# Fitting an antibody to a Lactobacillus S-layer protein

How do you grip a surface crowded with arginine and lysine? This site on a Lactobacillus S-layer protein C-terminal domain-containing protein is mostly loops, where flexible, positively charged side chains mingle with tyrosines and leucines. A binder must accommodate both charge and grease while competing with water.

The target sequence: MVYPETVRLTDGVLAYKLTDNQYVLAANIDGTLRKLKHNAYVYQTGSKRANHRLLRKGRYIRTYGAPYQFKNGKLYYRIGGPKKQYVKVRNFK

The starting antibody Fv: VH: QVQLQESGGGLVQPRGSLKLSCAASGFTFSDDHMNWVRQAPGKGLEWVARIESEDDDYATYYADSVRDRFTISRDDSQSMLYLQMNNLKTEDTGIYYCVRMTKEYGMDYWGQGTTLTVSS VL: DIQLTQSPSSLAVSAGEKVTMNCKSSQNPSDDDLYEDGDAWYRQKPGQSPKLLIYWTSDRYSGVPDRFTGSGSGTDFTLTISSVQAEDLAVYYCKQSSEKDTFGGGTKLEIK

The predicted pose of the binder on its target:
């Protein structure tokens, strides 16, 4: 559970206040809408598909948090809120 | 212009082995997925195997009918696709097509095919 | 795995006639946003390799005449040729992709 208001941390990043001393980054909760520039697979891990669907370019996909790097060295955004589903960062460039 | 040229087909006895090759030119081979699709005489198309691009970590997928008997592979430095076929059966007889696949268009370029006959 | 059933298996029509052929998937997609690879259609003329006609259910590949129209949703997909020409003599295959690729059994089109 998070409080409804945001606060600004030292580096200017917005966060939700959980308690007086606990915060969670707003980007991790609200996500960021990003437009796909390429058709994209959905991964459970860097090399393992979560499903076999293909997200079509031009769609807006909500991503959560910073890019995550798997052992294959490639960068992924988490999608789907709490689910461990990922889409490669390069599909948004 | 895109070209895909298959080779290596022939007459093989049941339980035999054979390796097909496909030479690709006219596009950046490492960017695309590659497939083998076969067609038995007088019959429809049957997908056999796919190997994905370097960006997708060369993931491989097989039809159930060929799993554990066939191995798809690629050599991006030579722009070559391969299909190693072991423990061949008469039902593997047909024309084998080398097929390029992109995420945008699917299977958009097909080779001329090479013929495999499995007969005793 | 997906099974694709094409109908009819064959048909013969006169030049200029409208033709519709069907492709039915054994699996019912549960979410259209996640099922956007769609249905594809290929034409194989006698003695030739298949050629892509339609991808993503309704998009015509480069060089495909506008007399070819793809449509469909759910489990039911169609290819329509609005005015058949002699050069359209071929077998037509639908295809869907998932982890595995699946082709339909084909519809043979003959010109009377």
């Amino acid at each position: 559970m998070v409080y409804p208001e945001t606060v600004r941390l030292t580096d200017g990043v917005l966060a939700y206040k959980l308690t007086d001393n606990q915060y969670v980054l707003a980007a991790n909760i609200d996500g960021t809408l990003r437009k796909l520039k390429h058709n994209a697979y959905v991964y459970q891990t860097g090399s393992k598909r979560a499903n076999h669907r293909l997200l079509r370019k031009g769609r807006y996909i909500r991503t959560y948090g910073a890019p995550y790097q798997f052992k294959n060295g490639k960068l992924y955004y988490r999608i789907g809120g709490p689910k461990k589903q990922y889409v490669k960062v390069r599909n948004f460039k | 212009q895109v070209q895909l040229q298959e080779s290596g087909g022939g007459l093989v006895q049941p339980r035999g082995s054979l390796k097909l090759s496909c030479a690709a030119s006219g596009f950046t081979f490492s960017d695309d997925h590659m497939n083998w699709v076969r067609q038995a005489p007088g019959k429809g198309l049957e997908w056999v195997a796919r190997i994905e691009s370097e960006d997708d970590d060369y993931a491989t997928y097989y039809a159930d009918s060929v799993r554990d008997r066939f191995t798809i592979s690629r050599d991006d430095s030579q722009s070559m696709l391969y299909l190693q076929m072991n423990n061949l059966k008469t039902e593997d007889t047909g024309i084998y097509y080398c097929v390029r696949m992109t995420k945008e268009y699917g299977m958009d370029y097909w080779g001329q095919g090479t013929t495999l006959t499995v007969s005793s | 795995d997906i099974q694709l059933t094409q109908s009819p298996s064959s048909l013969a029509v006169s030049a200029g006639e409208k033709v519709t052929m069907n492709c039915k998937s054994s699996q019912n997609p549960s979410d259209d946003d996640l099922y956007e690879d769609g249905d594809a259609w290929y034409r194989q003329k006698p003695g030739q390799s298949p050629k892509l006609l339609i991808y993503w259910t309704s998009d015509r590949y480069s060089g495909v005449p506008d007399r070819f129209t793809g449509s469909g949703s759910g489990t039911d997909f169609t290819l329509t040729i609005s005015s058949v020409q002699a050069e359209d003599l071929a077998v037509y295959y639908c295809k869907q992709s998932s982890e595995k690729d699946t082709f339909g059994g084909g519809t043979k089109l003959e010109i009377k």

Every complex here is modeled, and every binding outcome is computed rather than measured. Numbering runs sequentially along each chain, not by an antibody scheme. Each design mutates the parent, meaning the best design so far.

1. If the binder carried heavy-chain E52->I + heavy-chain D55->Y + light-chain D37->F, would binding strengthen? Prediction: No, it would weaken sharply. In the parent's CDR-H2, E52 forms a salt bridge with target R49, and D55 with target K88 and R90; light-chain D37 only grazes target L54. The mutant finds no reliable pose, plausibly because it loses those charge pairs.

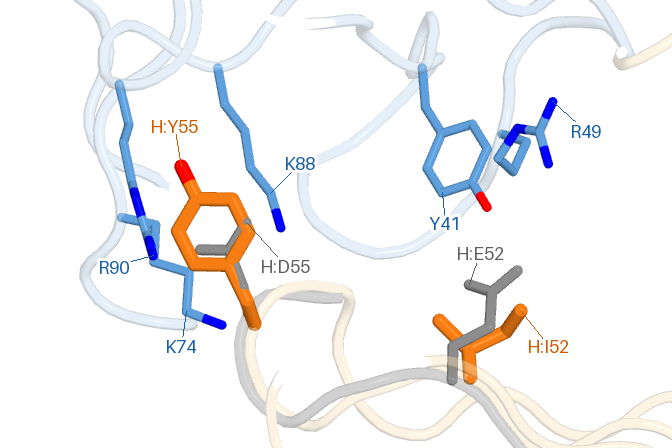
Heavy-chain D55->Y + E52->I near target R49, K88 and R90, with old side chains gray, new ones orange and target residues blue. Dashes in these pictures mark polar contacts in a single prediction; the text counts only contacts that most of the models share.

2. Does light-chain W56->R improve or spoil binding? Prediction: It spoils it badly. This CDR-L2 tryptophan rests against target L54 and R56, and with arginine no convincing complex forms. The likely cost is trading a broad aromatic surface for a positive charge beside another.

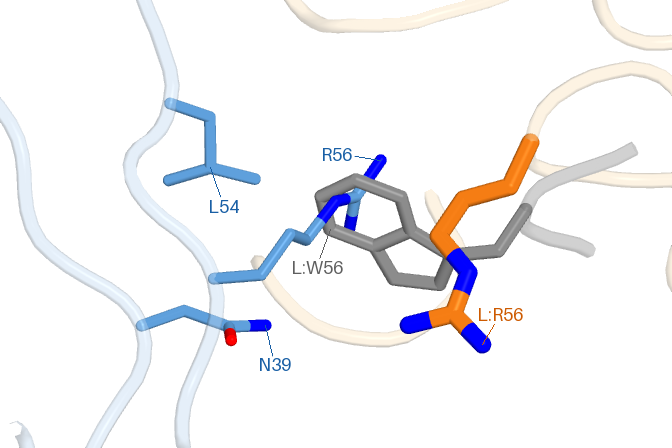
Light-chain W56->R beside target N39, L54 and R56.

3. Does binding rise after heavy-chain D55->E + D56->E + K103->L? Prediction: Yes, it rises. Heavy-chain E55 keeps the aspartate's contacts, while the longer E56 reaches target R49 as well as K88. In CDR-H3, L103 lies against target N39, Y41 and L54 as lysine did, but brings no positive charge. Either feature could help, and all three mutations enter the new parent.

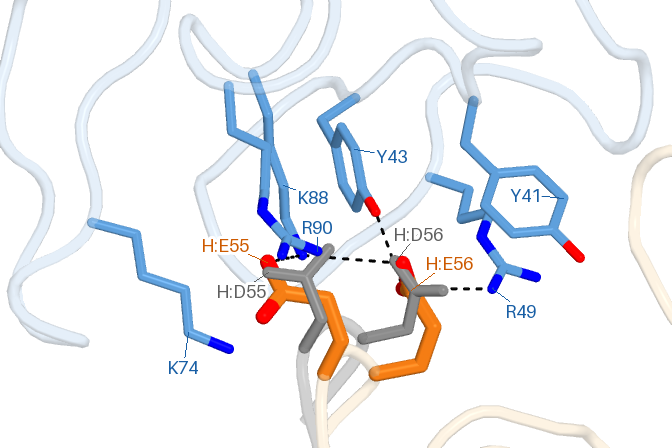
Heavy-chain D55->E + D56->E among target Y41, R49, K74, K88 and R90.

4. If only improved binders make the budget, does light-chain L34->M + Y35->N + D59->G qualify? Prediction: It doesn't; binding drops steeply. In CDR-L1, Y35 nestles against target V42, R53 and L55 and hydrogen-bonds to N51, contacts the smaller asparagine loses. Light-chain G59 gives up the salt bridge to target R56, and M34 meets target R53 instead of I61.

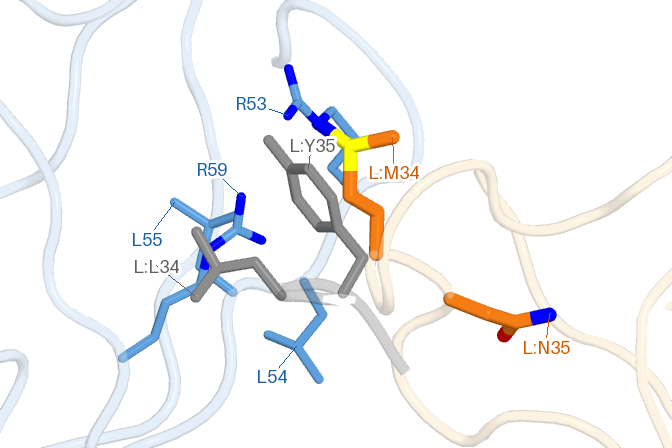
Light-chain Y35->N + L34->M near target R53, L54 and L55, with the parent laid onto the new pose.

5. Is the light-chain D32->E + Y35->W version a better binder than the parent? Prediction: No, they're on par. Light-chain E32 settles against target R53, which aspartate only brushed, but tryptophan loses the tyrosine's packing and hydrogen bond. Gains and losses may cancel.

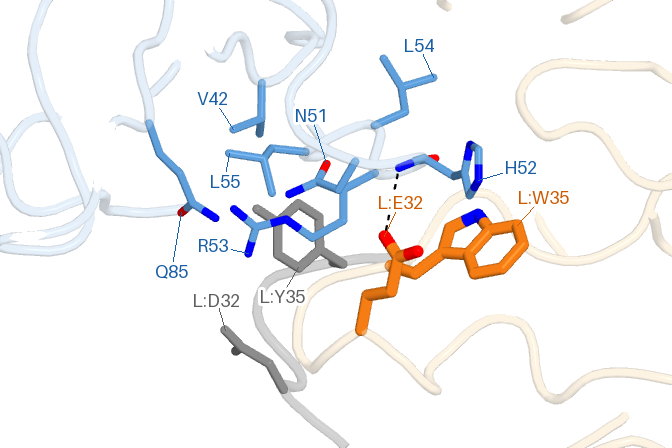
Light-chain Y35->W + D32->E around target V42, N51, H52 and R53.

6. Gain, loss or no change from heavy-chain E56->D + L103->F? Prediction: A large loss. No dependable pose emerges. The shorter acid may fall short of target R49, and phenylalanine may crowd the space leucine fills beside target N39, Y41 and L54.

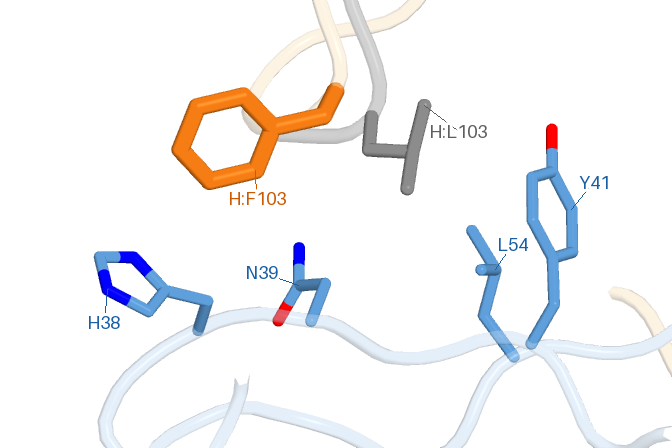
Heavy-chain L103->F laid onto the parent's pose, beside target N39, Y41 and L54.

7. Would heavy-chain E56->D + heavy-chain L103->I + light-chain E36->D make binding stronger? Prediction: No, it would weaken instead. Heavy-chain D56 loses target R49 and Y41. Isoleucine keeps leucine's contacts and adds target A40, while light-chain D36 trades a salt bridge with target R56 for a hydrogen bond to its backbone. The shortened heavy-chain acid is a suspect, though it is not tested alone.

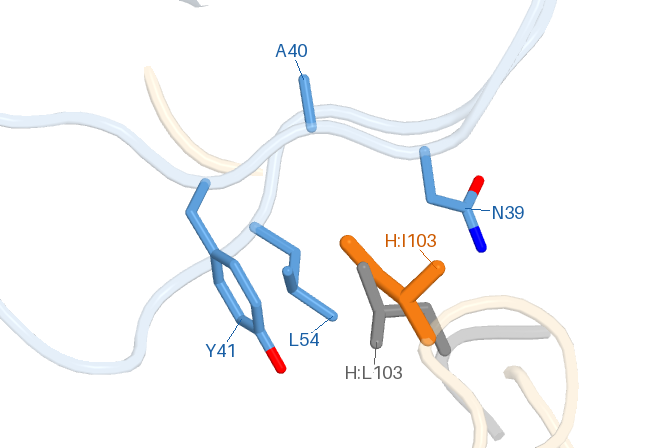
Heavy-chain L103->I against target N39, A40, Y41 and L54.

8. Does heavy-chain E55->R + light-chain D59->S tend to help or harm binding? Prediction: It harms it severely. The parent pairs heavy-chain E55 with target K88 and R90, and light-chain D59 with target R56. The mutant cannot be placed with confidence, probably because arginine brings repulsion and serine cannot replace a charge.

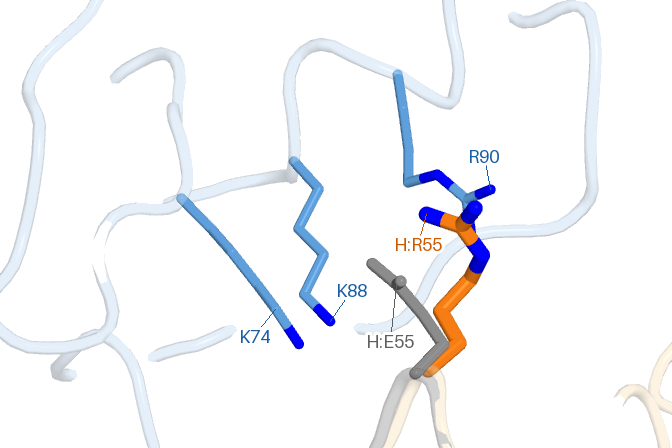
Heavy-chain E55->R laid onto the parent's pose, near target K74, K88 and R90.

9. Does binding go up with heavy-chain H33->L + heavy-chain L103->Y + light-chain D33->Y? Prediction: No, it falls a long way. The pose becomes uncertain. Leucine cannot make the CDR-H1 histidine's hydrogen bond to target Y41, and tyrosine at heavy-chain 103 may be too bulky beside that same ring. Light-chain D33 only skims target R59 in the parent.

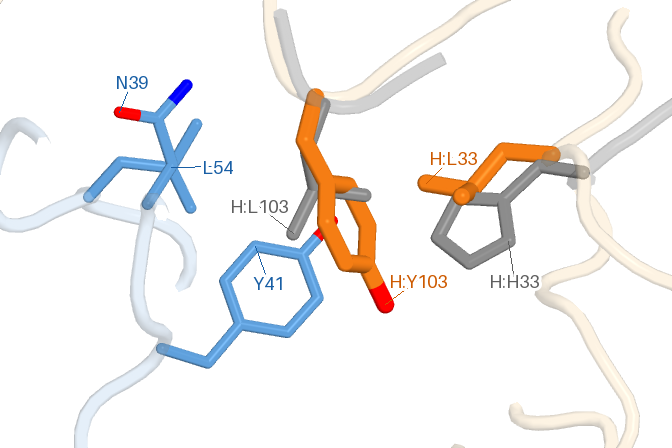
Heavy-chain L103->Y + H33->L beside target N39, Y41 and L54.

10. Does light-chain L34->G earn a place on a budget reserved for improvements? Prediction: It doesn't; binding is flat. Leucine's contact with target I61 disappears, as do the links from light-chain Y35 to target N51 and light-chain D37 to target R53. These appear dispensable in this setting.

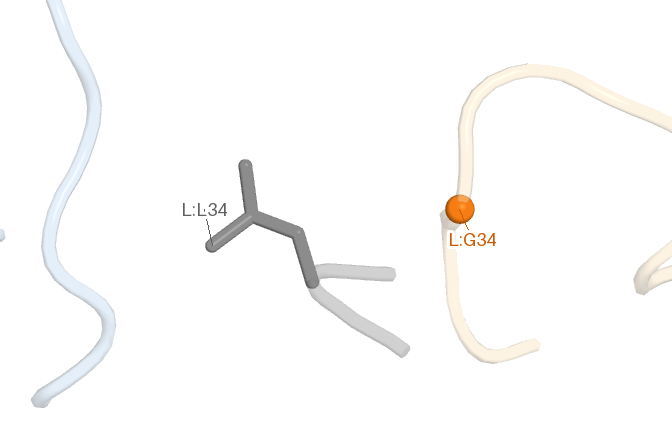
Light-chain L34->G, with the parent laid onto the new pose and no target residue close enough to draw.

11. Does the heavy-chain E52->D + E56->T version outbind the parent? Prediction: No, it's a far poorer binder. Both glutamates pair with target R49, and E56 also engages target Y41, Y43 and K88. Shortening one acid and neutralizing the other probably dismantles this network; no credible pose remains.

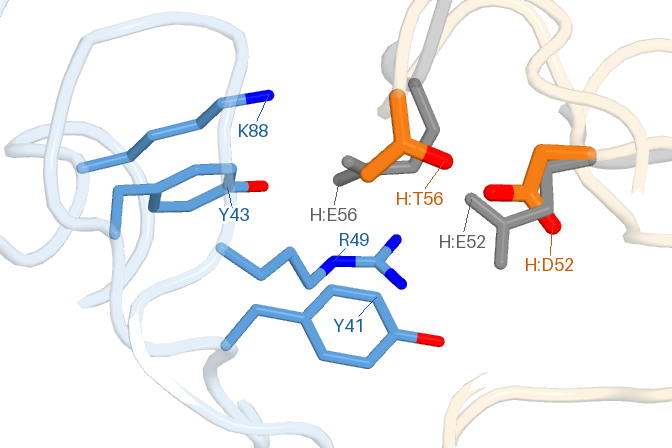
Heavy-chain E56->T + E52->D laid onto the parent's pose, near target Y41, Y43, R49 and K88.

12. Gain, loss or no change from heavy-chain E55->I + light-chain D33->Y? Prediction: A large loss. The complex has no well-defined arrangement. Isoleucine cannot pair with target K88 and R90, which seems more important than disturbing light-chain D33's faint contact with target R59.

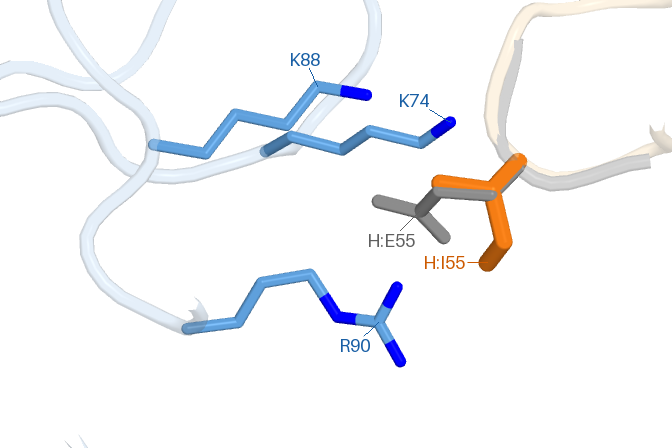
Heavy-chain E55->I laid onto the parent's pose, near target K74, K88 and R90.

13. If the binder carried light-chain E36->D + S98->T, would it bind more strongly? Prediction: Yes, it would. Light-chain D36 gives up the salt bridge to target R56 but hydrogen-bonds to its backbone and stays paired with target R59. In CDR-L3, T98 gains a backbone hydrogen bond with target H52 and leans on R53. Neither mutation is isolated, and both carry forward.

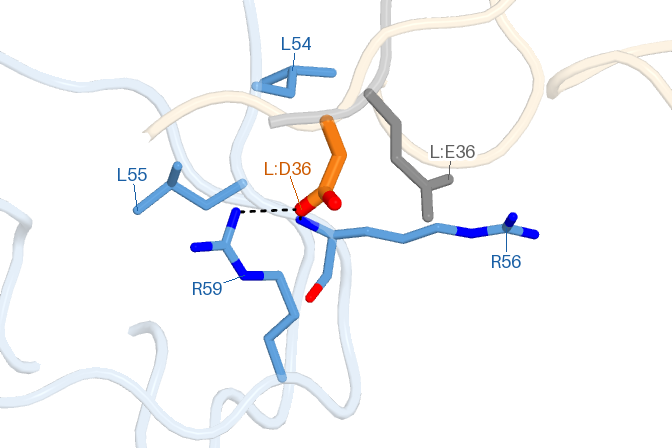
Light-chain E36->D beside target L54, L55, R56 and R59.

14. Does heavy-chain E54->N + light-chain D36->L + light-chain T98->I improve or spoil binding? Prediction: It spoils it. Leucine cannot reproduce the aspartate's polar contacts with target R56 and R59, and isoleucine loses threonine's hold on target H52 and R53. Heavy-chain 54 hardly reaches target K74 either way, so the light-chain mutations look likelier causes.

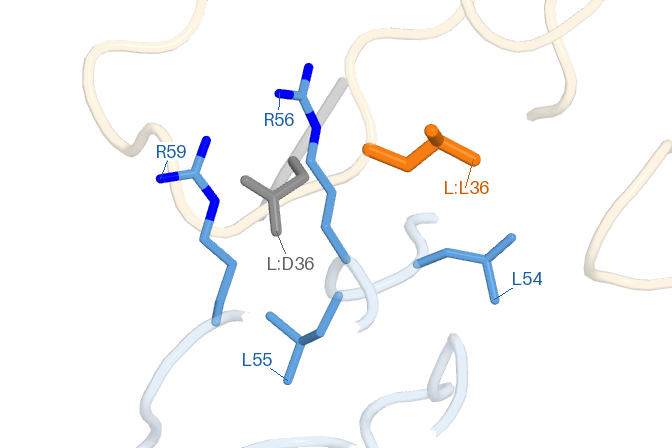
Light-chain D36->L beside target L54, L55, R56 and R59.

15. Does binding rise after light-chain P29->L? Prediction: Yes, it rises. Both residues make the same backbone hydrogen bond to target R53, so the benefit seems indirect. Removing rigid proline may let CDR-L1 resettle: light-chain D31 now pairs with target R53 and light-chain Y35 meets target L55, although light-chain T98 loses its bond to target H52. This design becomes the parent.

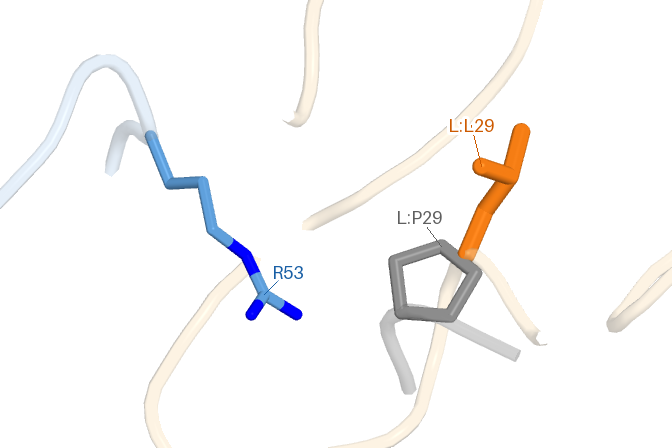
Light-chain P29->L next to target R53.

16. With funds only for better binders, does heavy-chain E52->A + light-chain L29->E + light-chain Y35->M qualify? Prediction: It doesn't; binding plunges. No trustworthy pose appears. Alanine cannot pair with target R49, and methionine lacks the ring and hydroxyl of a tyrosine that contacts target V42, N51, R53 and L55. The part played by light-chain E29 is unclear.

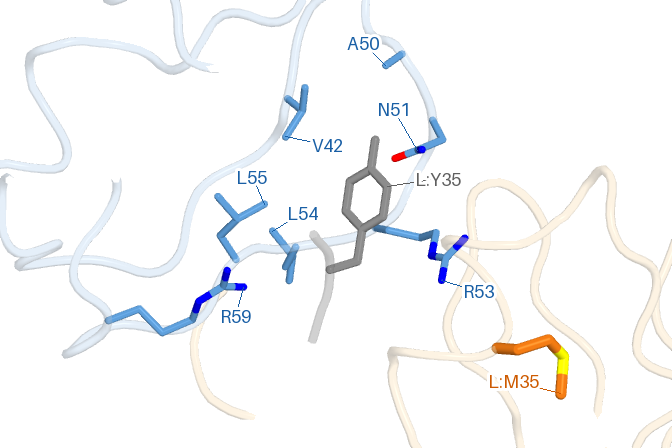
Light-chain Y35->M laid onto the parent's pose, among target V42, N51, R53 and L55.

17. Is heavy-chain E56->D + light-chain D37->L a better binder than the parent? Prediction: No, it's much poorer. The shorter heavy-chain acid keeps target K88 but loses R49, and leucine removes the light-chain salt bridge to target R53. The pose shifts, perhaps because both chains lose an anchor.

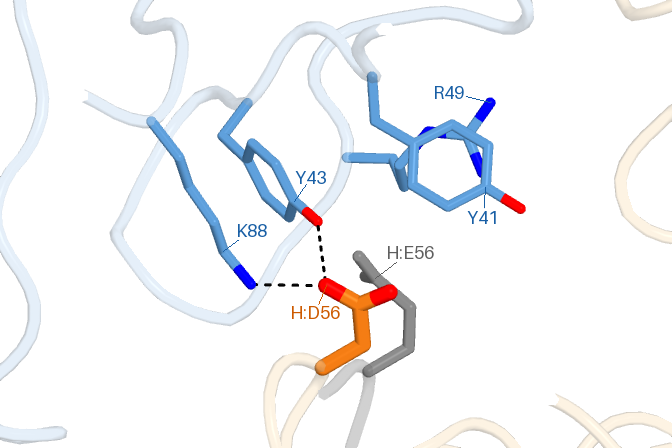
Heavy-chain E56->D among target Y41, Y43, R49 and K88.

18. Gain, loss or no change from light-chain E99->K? Prediction: No change. Neither side chain makes lasting contact with the target from this CDR-L3 position, which probably explains why reversing the charge is tolerated.

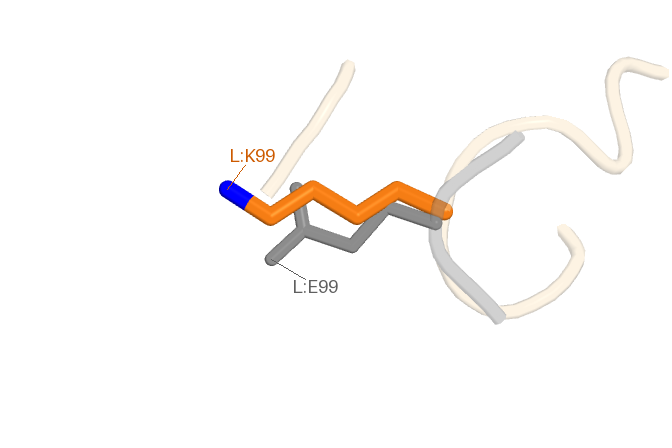
Light-chain E99->K, with no target residue close enough to draw.

The best overall is design 15, predicted to bind far better than the start, with a confidently modeled interface. It carries heavy-chain D55->E + D56->E + K103->L and light-chain P29->L + E36->D + S98->T.

Its sequence: VH: QVQLQESGGGLVQPRGSLKLSCAASGFTFSDDHMNWVRQAPGKGLEWVARIESEEEDYATYYADSVRDRFTISRDDSQSMLYLQMNNLKTEDTGIYYCVRMTLEYGMDYWGQGTTLTVSS VL: DIQLTQSPSSLAVSAGEKVTMNCKSSQNLSDDDLYDDGDAWYRQKPGQSPKLLIYWTSDRYSGVPDRFTGSGSGTDFTLTISSVQAEDLAVYYCKQSTEKDTFGGGTKLEIK

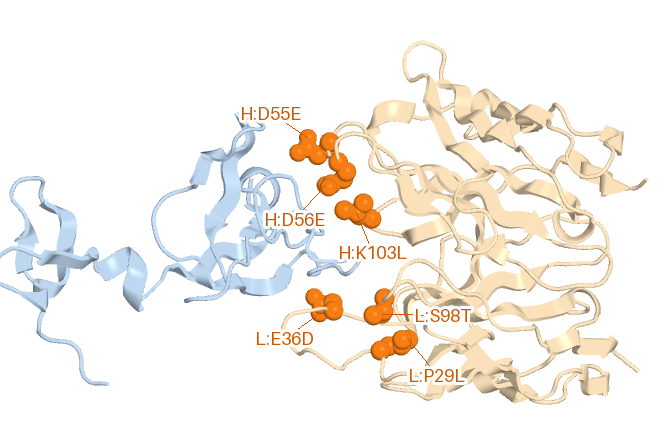
The final complex, with the target pale blue, the binder pale orange and side chains that differ from the start as orange spheres.

So what does this target want? On the heavy chain, the predictions favor an acidic CDR-H2, with glutamates at 52, 55 and 56 facing target R49, K74, K88 and R90. Length appears to matter at heavy-chain 56, where glutamate reaches target R49 and aspartate does not. Beside target Y41, they favor heavy-chain H33 for its hydrogen bond and a medium-sized aliphatic residue, leucine, at heavy-chain 103.

On the light chain, they favor W56 against target L54 and R56, leucine over proline at 29, and aspartates at 36, 37 and 59 facing target R59, R53 and R56 respectively. Light-chain Y35 and T98 add packing around target R53. Tryptophan at light-chain 35 is tolerated alongside E32, and light-chain 34 and 99 have room to vary.

The predictions argue against arginine at light-chain 56 and, on evidence from combined mutations only, against aromatics at heavy-chain 103 and neutral or positive replacements for the acids anchoring the interface. They favor negative charge where it can reach a partner, with well-fitted hydrophobic packing alongside.